Target, a DNA methyltransferase sequence from Catenulispora: MIDIRDIDEPVAASQPLTRAITRYTMPGDLIVDLGCGDGRTLIEAIRADRLAIGIERNRRLAETAREAVVQATAHGGPGFAAVVVGELADVPKLIGPDSLGKATLVLVDMARVGVLGEHARVDAAEALGRFATVLDVGCALLRPGGHALVSAQSDLLDEIETAVDATSAFDMVEELCAPELGAVHRQVPAAVMRFAAAHA

Starting binder, a 114-residue nanobody: DVQLQESGGGLVQAGGSLRLSCAASGSKKFIFAAGWWRQAPGKEREFVARIETGNYKYLADSVKGRFTISIDSAENTLALQMNRLKPEDTAVYYCFAFSYAQYWGQGTQVTVSS

The two are predicted to dock like this:
């Protein structure tokens, strides 16, 4: 079970994402955050001089994320971000055809897109169904040589790798451990998996 | 590609009004956000206003209540209505648009005399 106080330590939780943004993108590159929530990833992208698009189905969270984006840019953040309200499966339609194939990095926290409540566990079949949608959307969004970074519960990793292997759209490149990404202690650890788009 | 062109700048007395327009030409792009920034001599570029997909509008605190941002659907242009102008509003105003890349206009001078 996740300790509520671990959730309230945002610096440790945000460090892995910051390192991934600067590690796998250059200034001016496009990042897409699938299920951006209240916009923490978008703020990090702005601070790192990247372009970011956040997708969020919950209108209240999207409003929070938009305000955060405006505040970050108004206070001198060099990057830019926007929030699009919509369902994950509709993303290719929502962002228009000229934006497909342009992202350097796609980010998703499977707990965020797969769960109605923050602390509820998602069963494996539901998680895999949502992950298949992430693969389809990621394939449509990513430029050749781009990457998807997926955070998921560690007990789903074998199923996720199996699903990725069943497609030819992505190759798993690495699994990032919590120590490399910051000091985060959880009862069910989350792992960050990096997938490379297989072909142009 | 996308090219942005501002118009409507000029000299105006304090308390007056101006309307800036920004037209886009070139390749059609899905625009996630568009807006206005300004830069006075010797100062950093400053956020003024932006409009996002879904008609969400944001203005800097220094211009709230005086400036309005909108899209003119008939002209397919981005507009900034500036009312009750102050000498402190004197700057070069840049149109900006964000899609999968960022685009900037060349700027238009606004000068507010006392």
């Amino acid at each position: 079970m996740i300790d509520i106080r671990d959730i309230d330590e945002p610096v440790a939780a945000s460090q892995p994402l910051t390192r991934a943004i600067t590690r796998y993108t250059m200034p001016g590159d496009l990042i897409v955050d699938l299920g951006c929530g209240d916009g923490r990833t978008l703020i990090e992208a702005i601070r790192a001089d990247r372009l970011a698009i956040g997708i969020e189905r919950n209108r209240r969270l999207a409003e929070t994320a938009r305000e955060a984006v405006v505040q970050a840019t108004a206070h001198g953040g060099p990057g830019f971000a926007a929030v699009v309200v919509g369902e994950l499966a509709d993303v290719p339609k929502l962002i228009g055809p000229d934006s497909l194939g342009k992202a350097t990095l796609v980010l998703v926290d499977m707990a965020r897109v797969g769960v109605l409540g923050e602390h509820a566990r998602v069963d494996a079949a539901e998680a895999l169904g949502r992950f298949a949608t992430v693969l389809d959307v990621g394939c449509a969004l990513l430029r050749p040589g781009g990457h998807a970074l997926v955070s998921a519960q560690s007990d789903l990793l074998d199923e996720i790798e199996t699903a990725v292997d069943a497609t030819s759209a992505f190759d798993m490149v690495e699994e990032l451990c919590a120590p490399e990404l910051g000091a985060v202690h959880r009862q069910v650890p989350a792992a960050v998996m990096r997938f490379a788009a297989a072909h142009a | 590609d996308v090219q942005l062109q501002e118009s409507g700048g000029g000299l105006v007395q304090a308390g007056g009004s101006l309307r800036l327009s920004c037209a886009a030409s070139g390749s059609k792009k899905f625009i996630f956000a568009a807006g206005w920034w300004r830069q006075a001599p010797g100062k950093e570029r400053e956020f003024v206003a932006r409009i996002e997909t879904g008609n969400y509008k944001y203005l800097a605190d220094s211009v709230k209540g005086r400036f309005t941002i909108s899209i003119d659907s008939a002209e397919n242009t981005l507009a900034l209505q500036m009312n009750r102008l102050k000498p402190e509003d004197t700057a070069v105003y840049y149109c900006f648009a964000f899609s999968y890349a960022q685009y900037w206009g060349q700027g238009t001078q606004v000068t507010v005399s006392s």

The site spans target strands carrying Leu51, Ile53 and Phe80 to Val85, flanked by helical stretches bearing Arg66 and Val70, and Ile95 and Asp98. The nanobody's three binding loops (CDR1 to CDR3) and its framework all touch it. Numbering is sequential along each chain, with no antibody scheme. All structures and binding effects here are computed, and none is measured. Each round makes its swaps in the incumbent, the best binder so far.

Round 1 swaps lysine 29 to arginine, which is not predicted to move binding. In CDR1, Lys29 rests against target Asp98, whereas arginine only grazes it. The positive charge is conserved, and the closer contact seems dispensable.

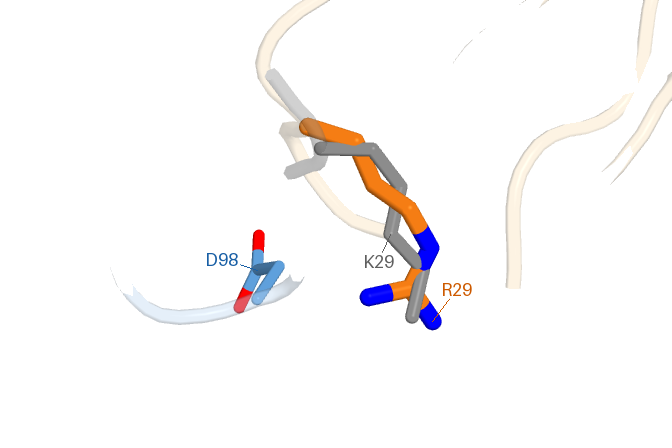
Lysine 29 to arginine beside target Asp98, with the old side chain gray, the new one orange and target residues blue. Each close-up shows one of several predicted models, with close polar atoms joined by dashes; the text goes by what most predictions agree on, which may be fewer bonds.

Round 2 combines arginine 50 to leucine, tyrosine 56 to isoleucine, phenylalanine 96 to serine and tyrosine 100 to arginine, and estimated affinity falls far below the incumbent's. In the incumbent, Arg50 hydrogen-bonds to the backbone of target Ala81, Tyr56 engages target Arg66, Phe96 lies on target Phe80, and Tyr100 meets target Asp98 and Lys102. The variant cannot be placed reliably, and no single swap can be blamed.

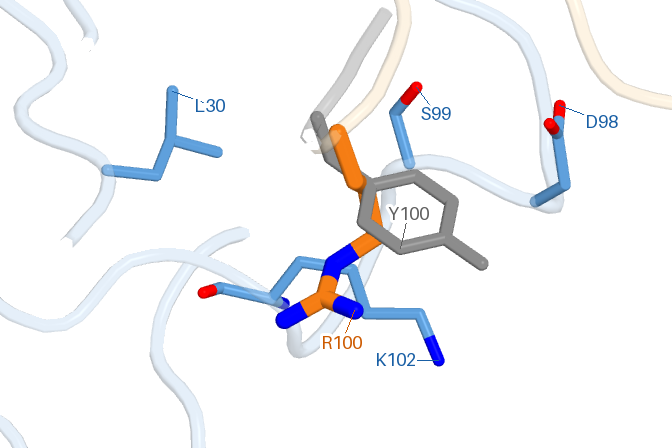
Tyrosine 100 to arginine, laid onto the earlier design's pose, near target Leu30, Asp98, Ser99 and Lys102.

In round 3, following tyrosine 58 to isoleucine, the modelled complex is less stable. The CDR2 tyrosine covers target Arg66 and Val70, while isoleucine reaches only Val70. A broad ring may suit this helix face better than a short, branched chain.

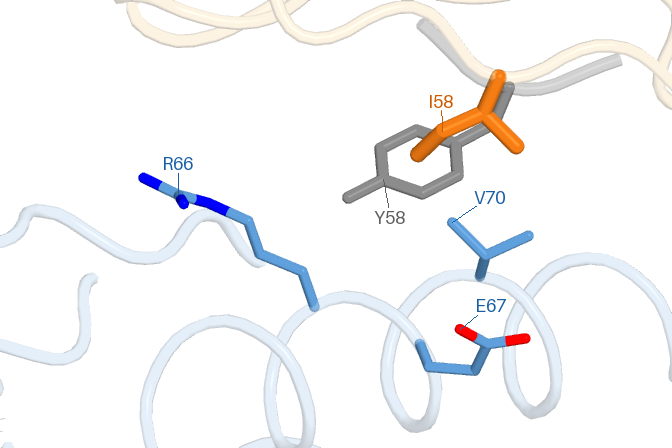
Tyrosine 58 to isoleucine near target Arg66, Glu67 and Val70.

According to the prediction for round 4, phenylalanine 30 to serine makes the binder no better or worse at holding the target. This CDR1 position keeps its backbone hydrogen bond to target Asp98. It trades ring packing on target Ile95 for hydrogen bonds to that residue's backbone and to Asp98, while binder Phe98 gains target Ile53. These gains plausibly offset the lost ring.

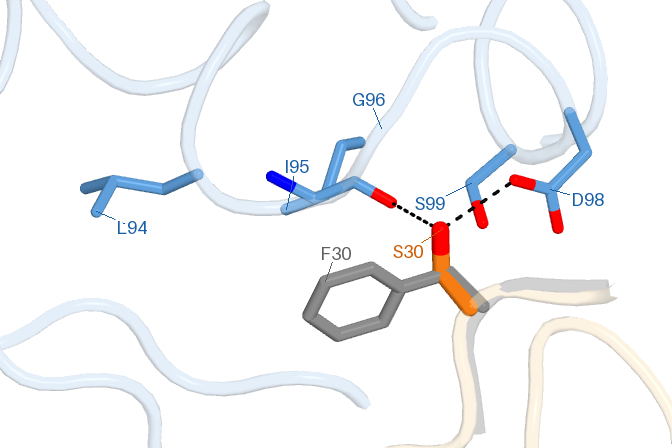
Phenylalanine 30 to serine near target Ile95, Gly96 and Asp98.

Round 5 brings arginine 50 to glutamate, tyrosine 56 to glutamate, phenylalanine 96 to glycine and phenylalanine 98 to leucine, and the computed outcome is strongly negative for binding. No dependable pose emerges. The swaps remove the side chains that hydrogen-bond to target Ala81 and Arg66, along with the CDR3 rings on target Phe80. Any of these losses could matter.

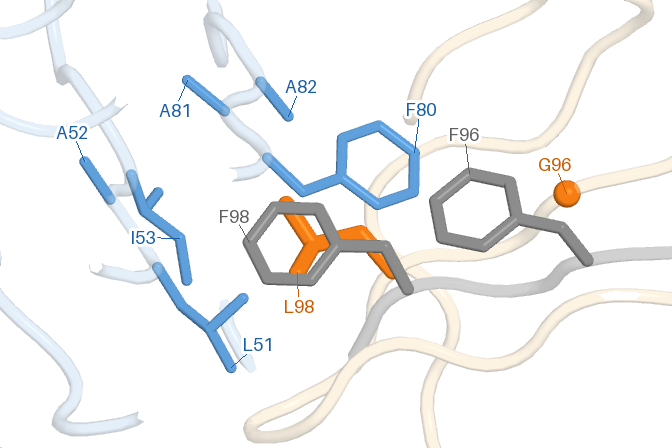
Phenylalanine 98 to leucine and phenylalanine 96 to glycine near target Leu51, Ile53, Phe80 and Ala82.

Round 6 swaps glycine 54 to glutamine, which improves predicted binding and gives a new incumbent. Glycine makes no lasting contact from this CDR2 position. Glutamine lies against target Val84 and Val85 and hydrogen-bonds to the Val85 backbone, suggesting that its long, amide-tipped chain finds an unused polar group on the strand. Binder Phe30 also gains target Gly96, while binder Phe32 lets go of Val84.

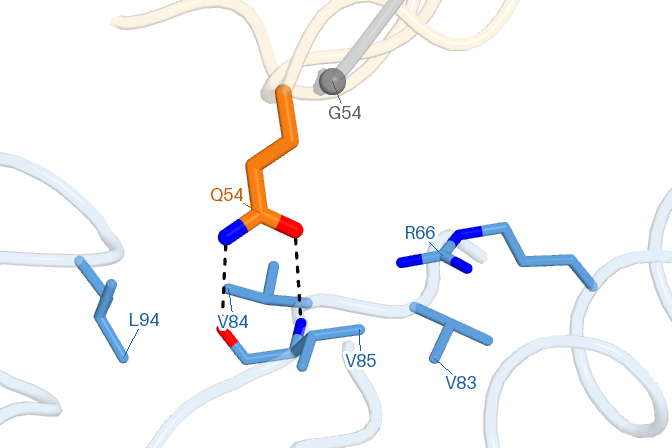
Glycine 54 to glutamine near target Val83, Val84 and Val85.

Round 7 applies tyrosine 58 to isoleucine in the Gln54 background, and estimated affinity is lower than the incumbent's. This time isoleucine keeps both target Arg66 and Val70, so losing Arg66 cannot be the general explanation. Target Ala74 passes from binder Phe47 to binder Trp37, and binder Tyr56 gains target Glu63. These shifts do not clearly account for the drop.

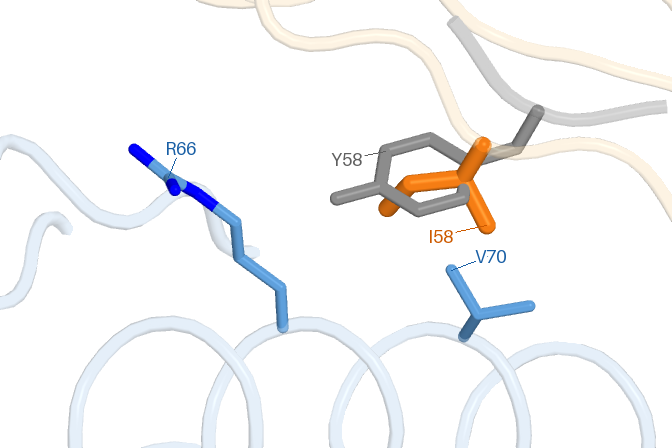
Tyrosine 58 to isoleucine beside target Arg66 and Val70.

In round 8, with alanine 101 to leucine, the modelled complex is about equally stable. Both side chains merely brush target Leu51 from CDR3, so the added hydrophobic bulk apparently finds nothing to fill.

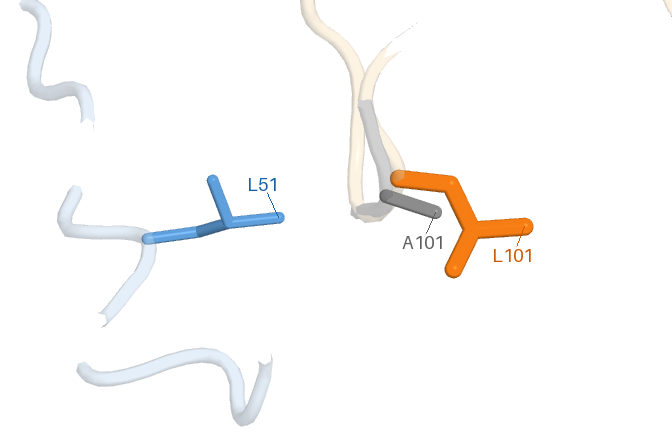
Alanine 101 to leucine beside target Leu51.

The prediction for round 9 is that phenylalanine 98 to glutamate makes the binder far worse at holding the target. The CDR3 ring sits on target Leu51, Ile53, Phe80, Ala81 and Ala82, and the variant has no trustworthy pose. Glutamate would likely forfeit this packing and bury a charge on a nonpolar patch with nothing to neutralize it.

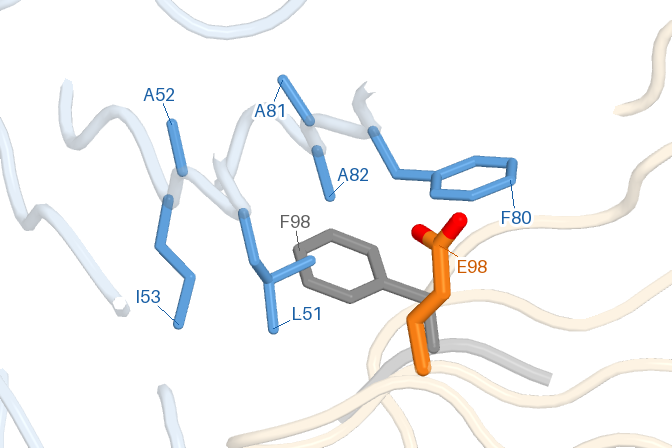
Phenylalanine 98 to glutamate near target Leu51, Ile53, Phe80, Ala81 and Ala82.

For round 10, glutamate 52 to aspartate, the computed outcome is positive for binding, and the swap joins Gln54 in the incumbent. Both acids form a salt bridge from CDR2 to target Arg66. Binder Arg50 gains target Val70, while binder Trp104 leaves target Phe80. The shorter acid may hold the bridge with less flexibility, though the contacts do not settle this.

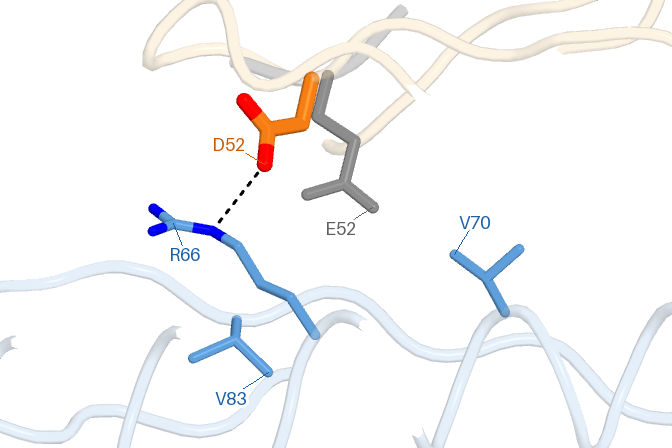
Glutamate 52 to aspartate near target Arg66, Val70 and Val83.

Round 11 makes tyrosine 58 to isoleucine alongside Asp52, and predicted binding hardly moves. Here tyrosine touches only target Val70, whereas isoleucine also reaches Arg66 and Glu67. Binder Tyr56 gains packing on target Glu63 and a hydrogen bond to Glu67, and binder Trp37 loses target Phe80. The cost of this swap seems to depend on its neighbours, and Tyr58 stays.

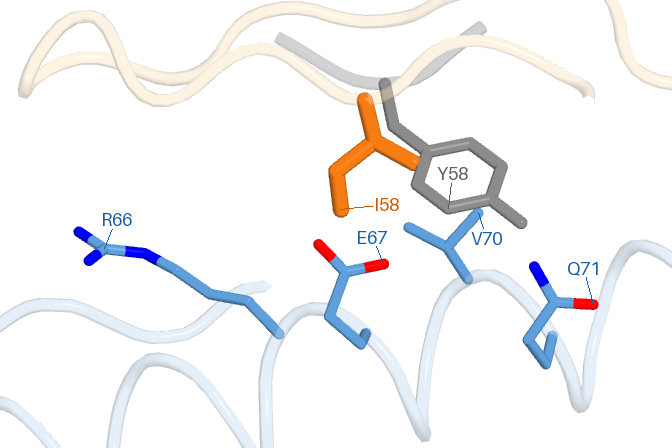
Tyrosine 58 to isoleucine near target Arg66, Glu67, Val70 and Gln71.

Round 12 swaps serine 99 to arginine, and estimated affinity is below the incumbent's. The CDR3 serine only skims target Leu30, Leu51 and Ser99, while arginine forms a salt bridge with target Asp98. Binder Tyr58 gains target Glu67, but binder Phe30 loses its backbone hydrogen bond to Asp98. In these surroundings the new bridge may not repay what it displaces.

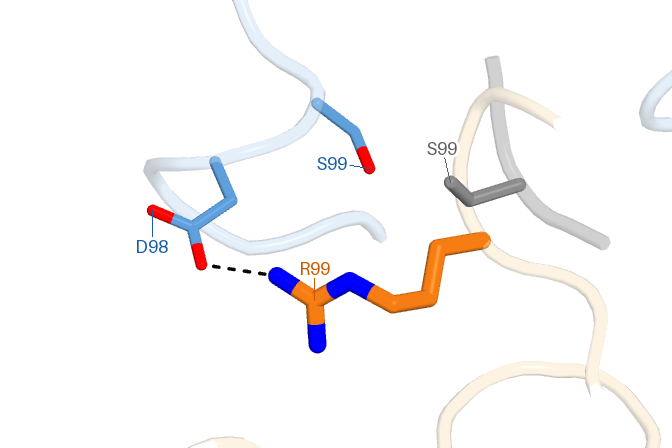
Serine 99 to arginine beside target Asp98 and Ser99.

In round 13, following phenylalanine 32 to leucine, alanine 33 to valine, alanine 34 to leucine and serine 99 to arginine, the modelled complex is more stable, and all four swaps enter the incumbent. Leu32 keeps target Ile53 and exchanges Ile95 and Ser99 for Ala82 and Val84. Val33 reaches target Phe80, where alanine only grazed Ala82, and position 34 still makes no sustained contact.

Arg99 again bridges to target Asp98, and binder Phe30 again loses its bond there, but binder Ser27 now hydrogen-bonds to that aspartate. Binder Phe30 gains target Pro97, binder Asp52 packs against target Arg66, and binder Phe98 leaves target Ala81. Since Arg99 alone lowers predicted binding, the three CDR1 swaps as a group appear to make the difference, perhaps by fitting the nonpolar strands better. Their individual shares are unknown.

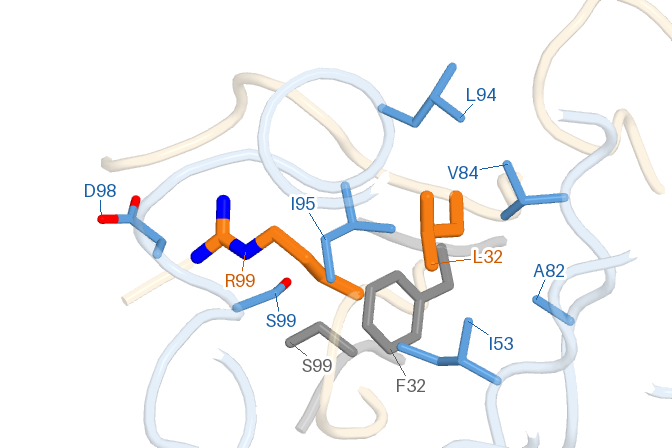
Phenylalanine 32 to leucine and serine 99 to arginine near target Ile53, Ala82, Val84, Ile95 and Asp98.

By the prediction for round 14, glutamine 102 to isoleucine leaves the binder much worse at holding the target. The CDR3 glutamine lies on target Leu51 and Phe80 and hydrogen-bonds to the backbone of target Pro78. Isoleucine cannot make that bond, and the binder adopts a different pose, with Ile102 against target Asp29, Leu30 and Leu51. The amide probably helps fix the binder's orientation.

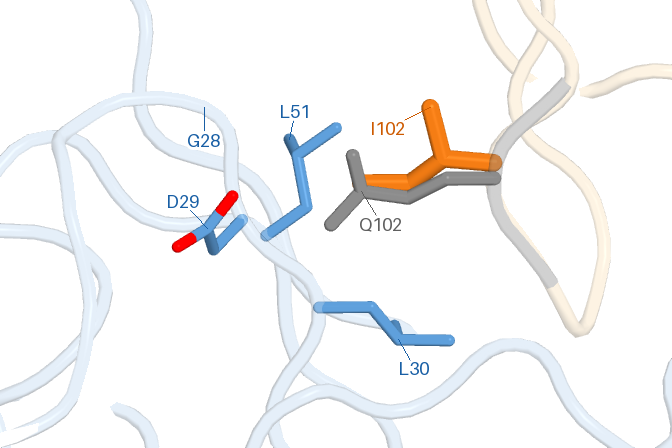
Glutamine 102 to isoleucine near target Asp29, Leu30 and Leu51, with the old binder laid onto the new pose.

For round 15, phenylalanine 30 to leucine, the computed outcome is flat for binding. Leucine keeps target Ile95 and Gly96 but not Pro97. Nearby contacts reshuffle, with binder Lys29 meeting target Asp98 as binder Ser27 releases it, and binder Leu32 moving from target Val84 to Ile95. As with serine, the ring seems replaceable, and the incumbent stands.

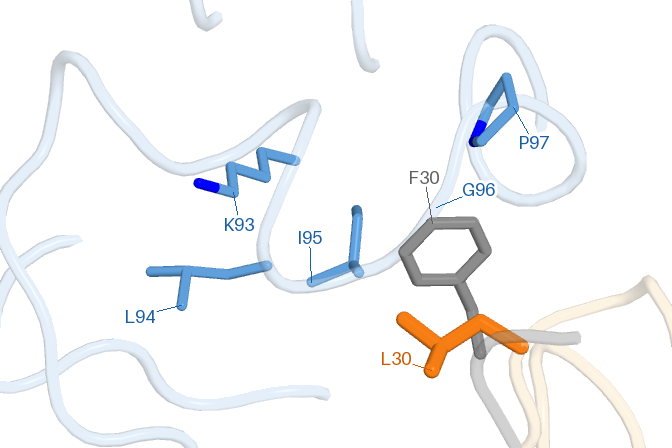
Phenylalanine 30 to leucine near target Ile95, Gly96 and Pro97.

The best design overall comes from round 13 and carries Leu32, Val33, Leu34, Asp52, Gln54 and Arg99. It has a confidently modelled interface and far better predicted binding than the start.

Final sequence: DVQLQESGGGLVQAGGSLRLSCAASGSKKFILVLGWWRQAPGKEREFVARIDTQNYKYLADSVKGRFTISIDSAENTLALQMNRLKPEDTAVYYCFAFRYAQYWGQGTQVTVSS

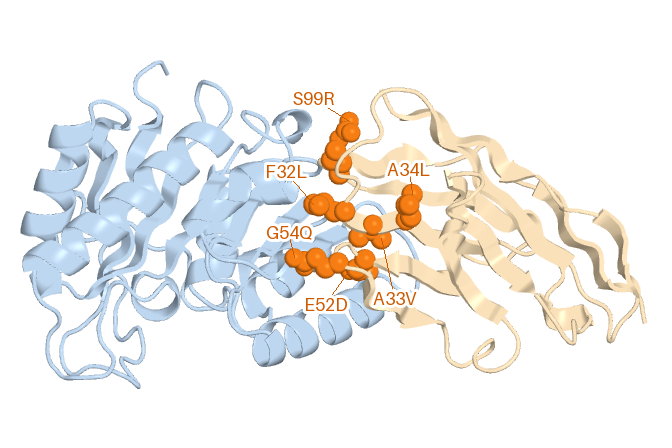
The whole final complex, with the target pale blue, the binder pale orange and side chains that differ from the start as orange spheres.

The predictions favor a nonpolar core over target Leu51, Ile53, Phe80 and Ala82, centred on binder Phe98 and supported by Phe96, with Leu32 and Val33 favored only as part of a group. Around it they favor glutamines at binder positions 54 and 102, which hydrogen-bond to the target backbone at Val85 and Pro78. Facing target Arg66, they prefer aspartate to glutamate at binder position 52, and tyrosine is the safer choice at 58. Binder Arg50 and Tyr56 also contact the target, though neither is tested alone. Binder positions 29, 30 and 101 tolerate the swaps tried without gaining from them. The predictions argue against glutamate at 98, isoleucine at 102, stripping several CDR2 and CDR3 contacts at once, and arginine at 99 without the accompanying CDR1 changes.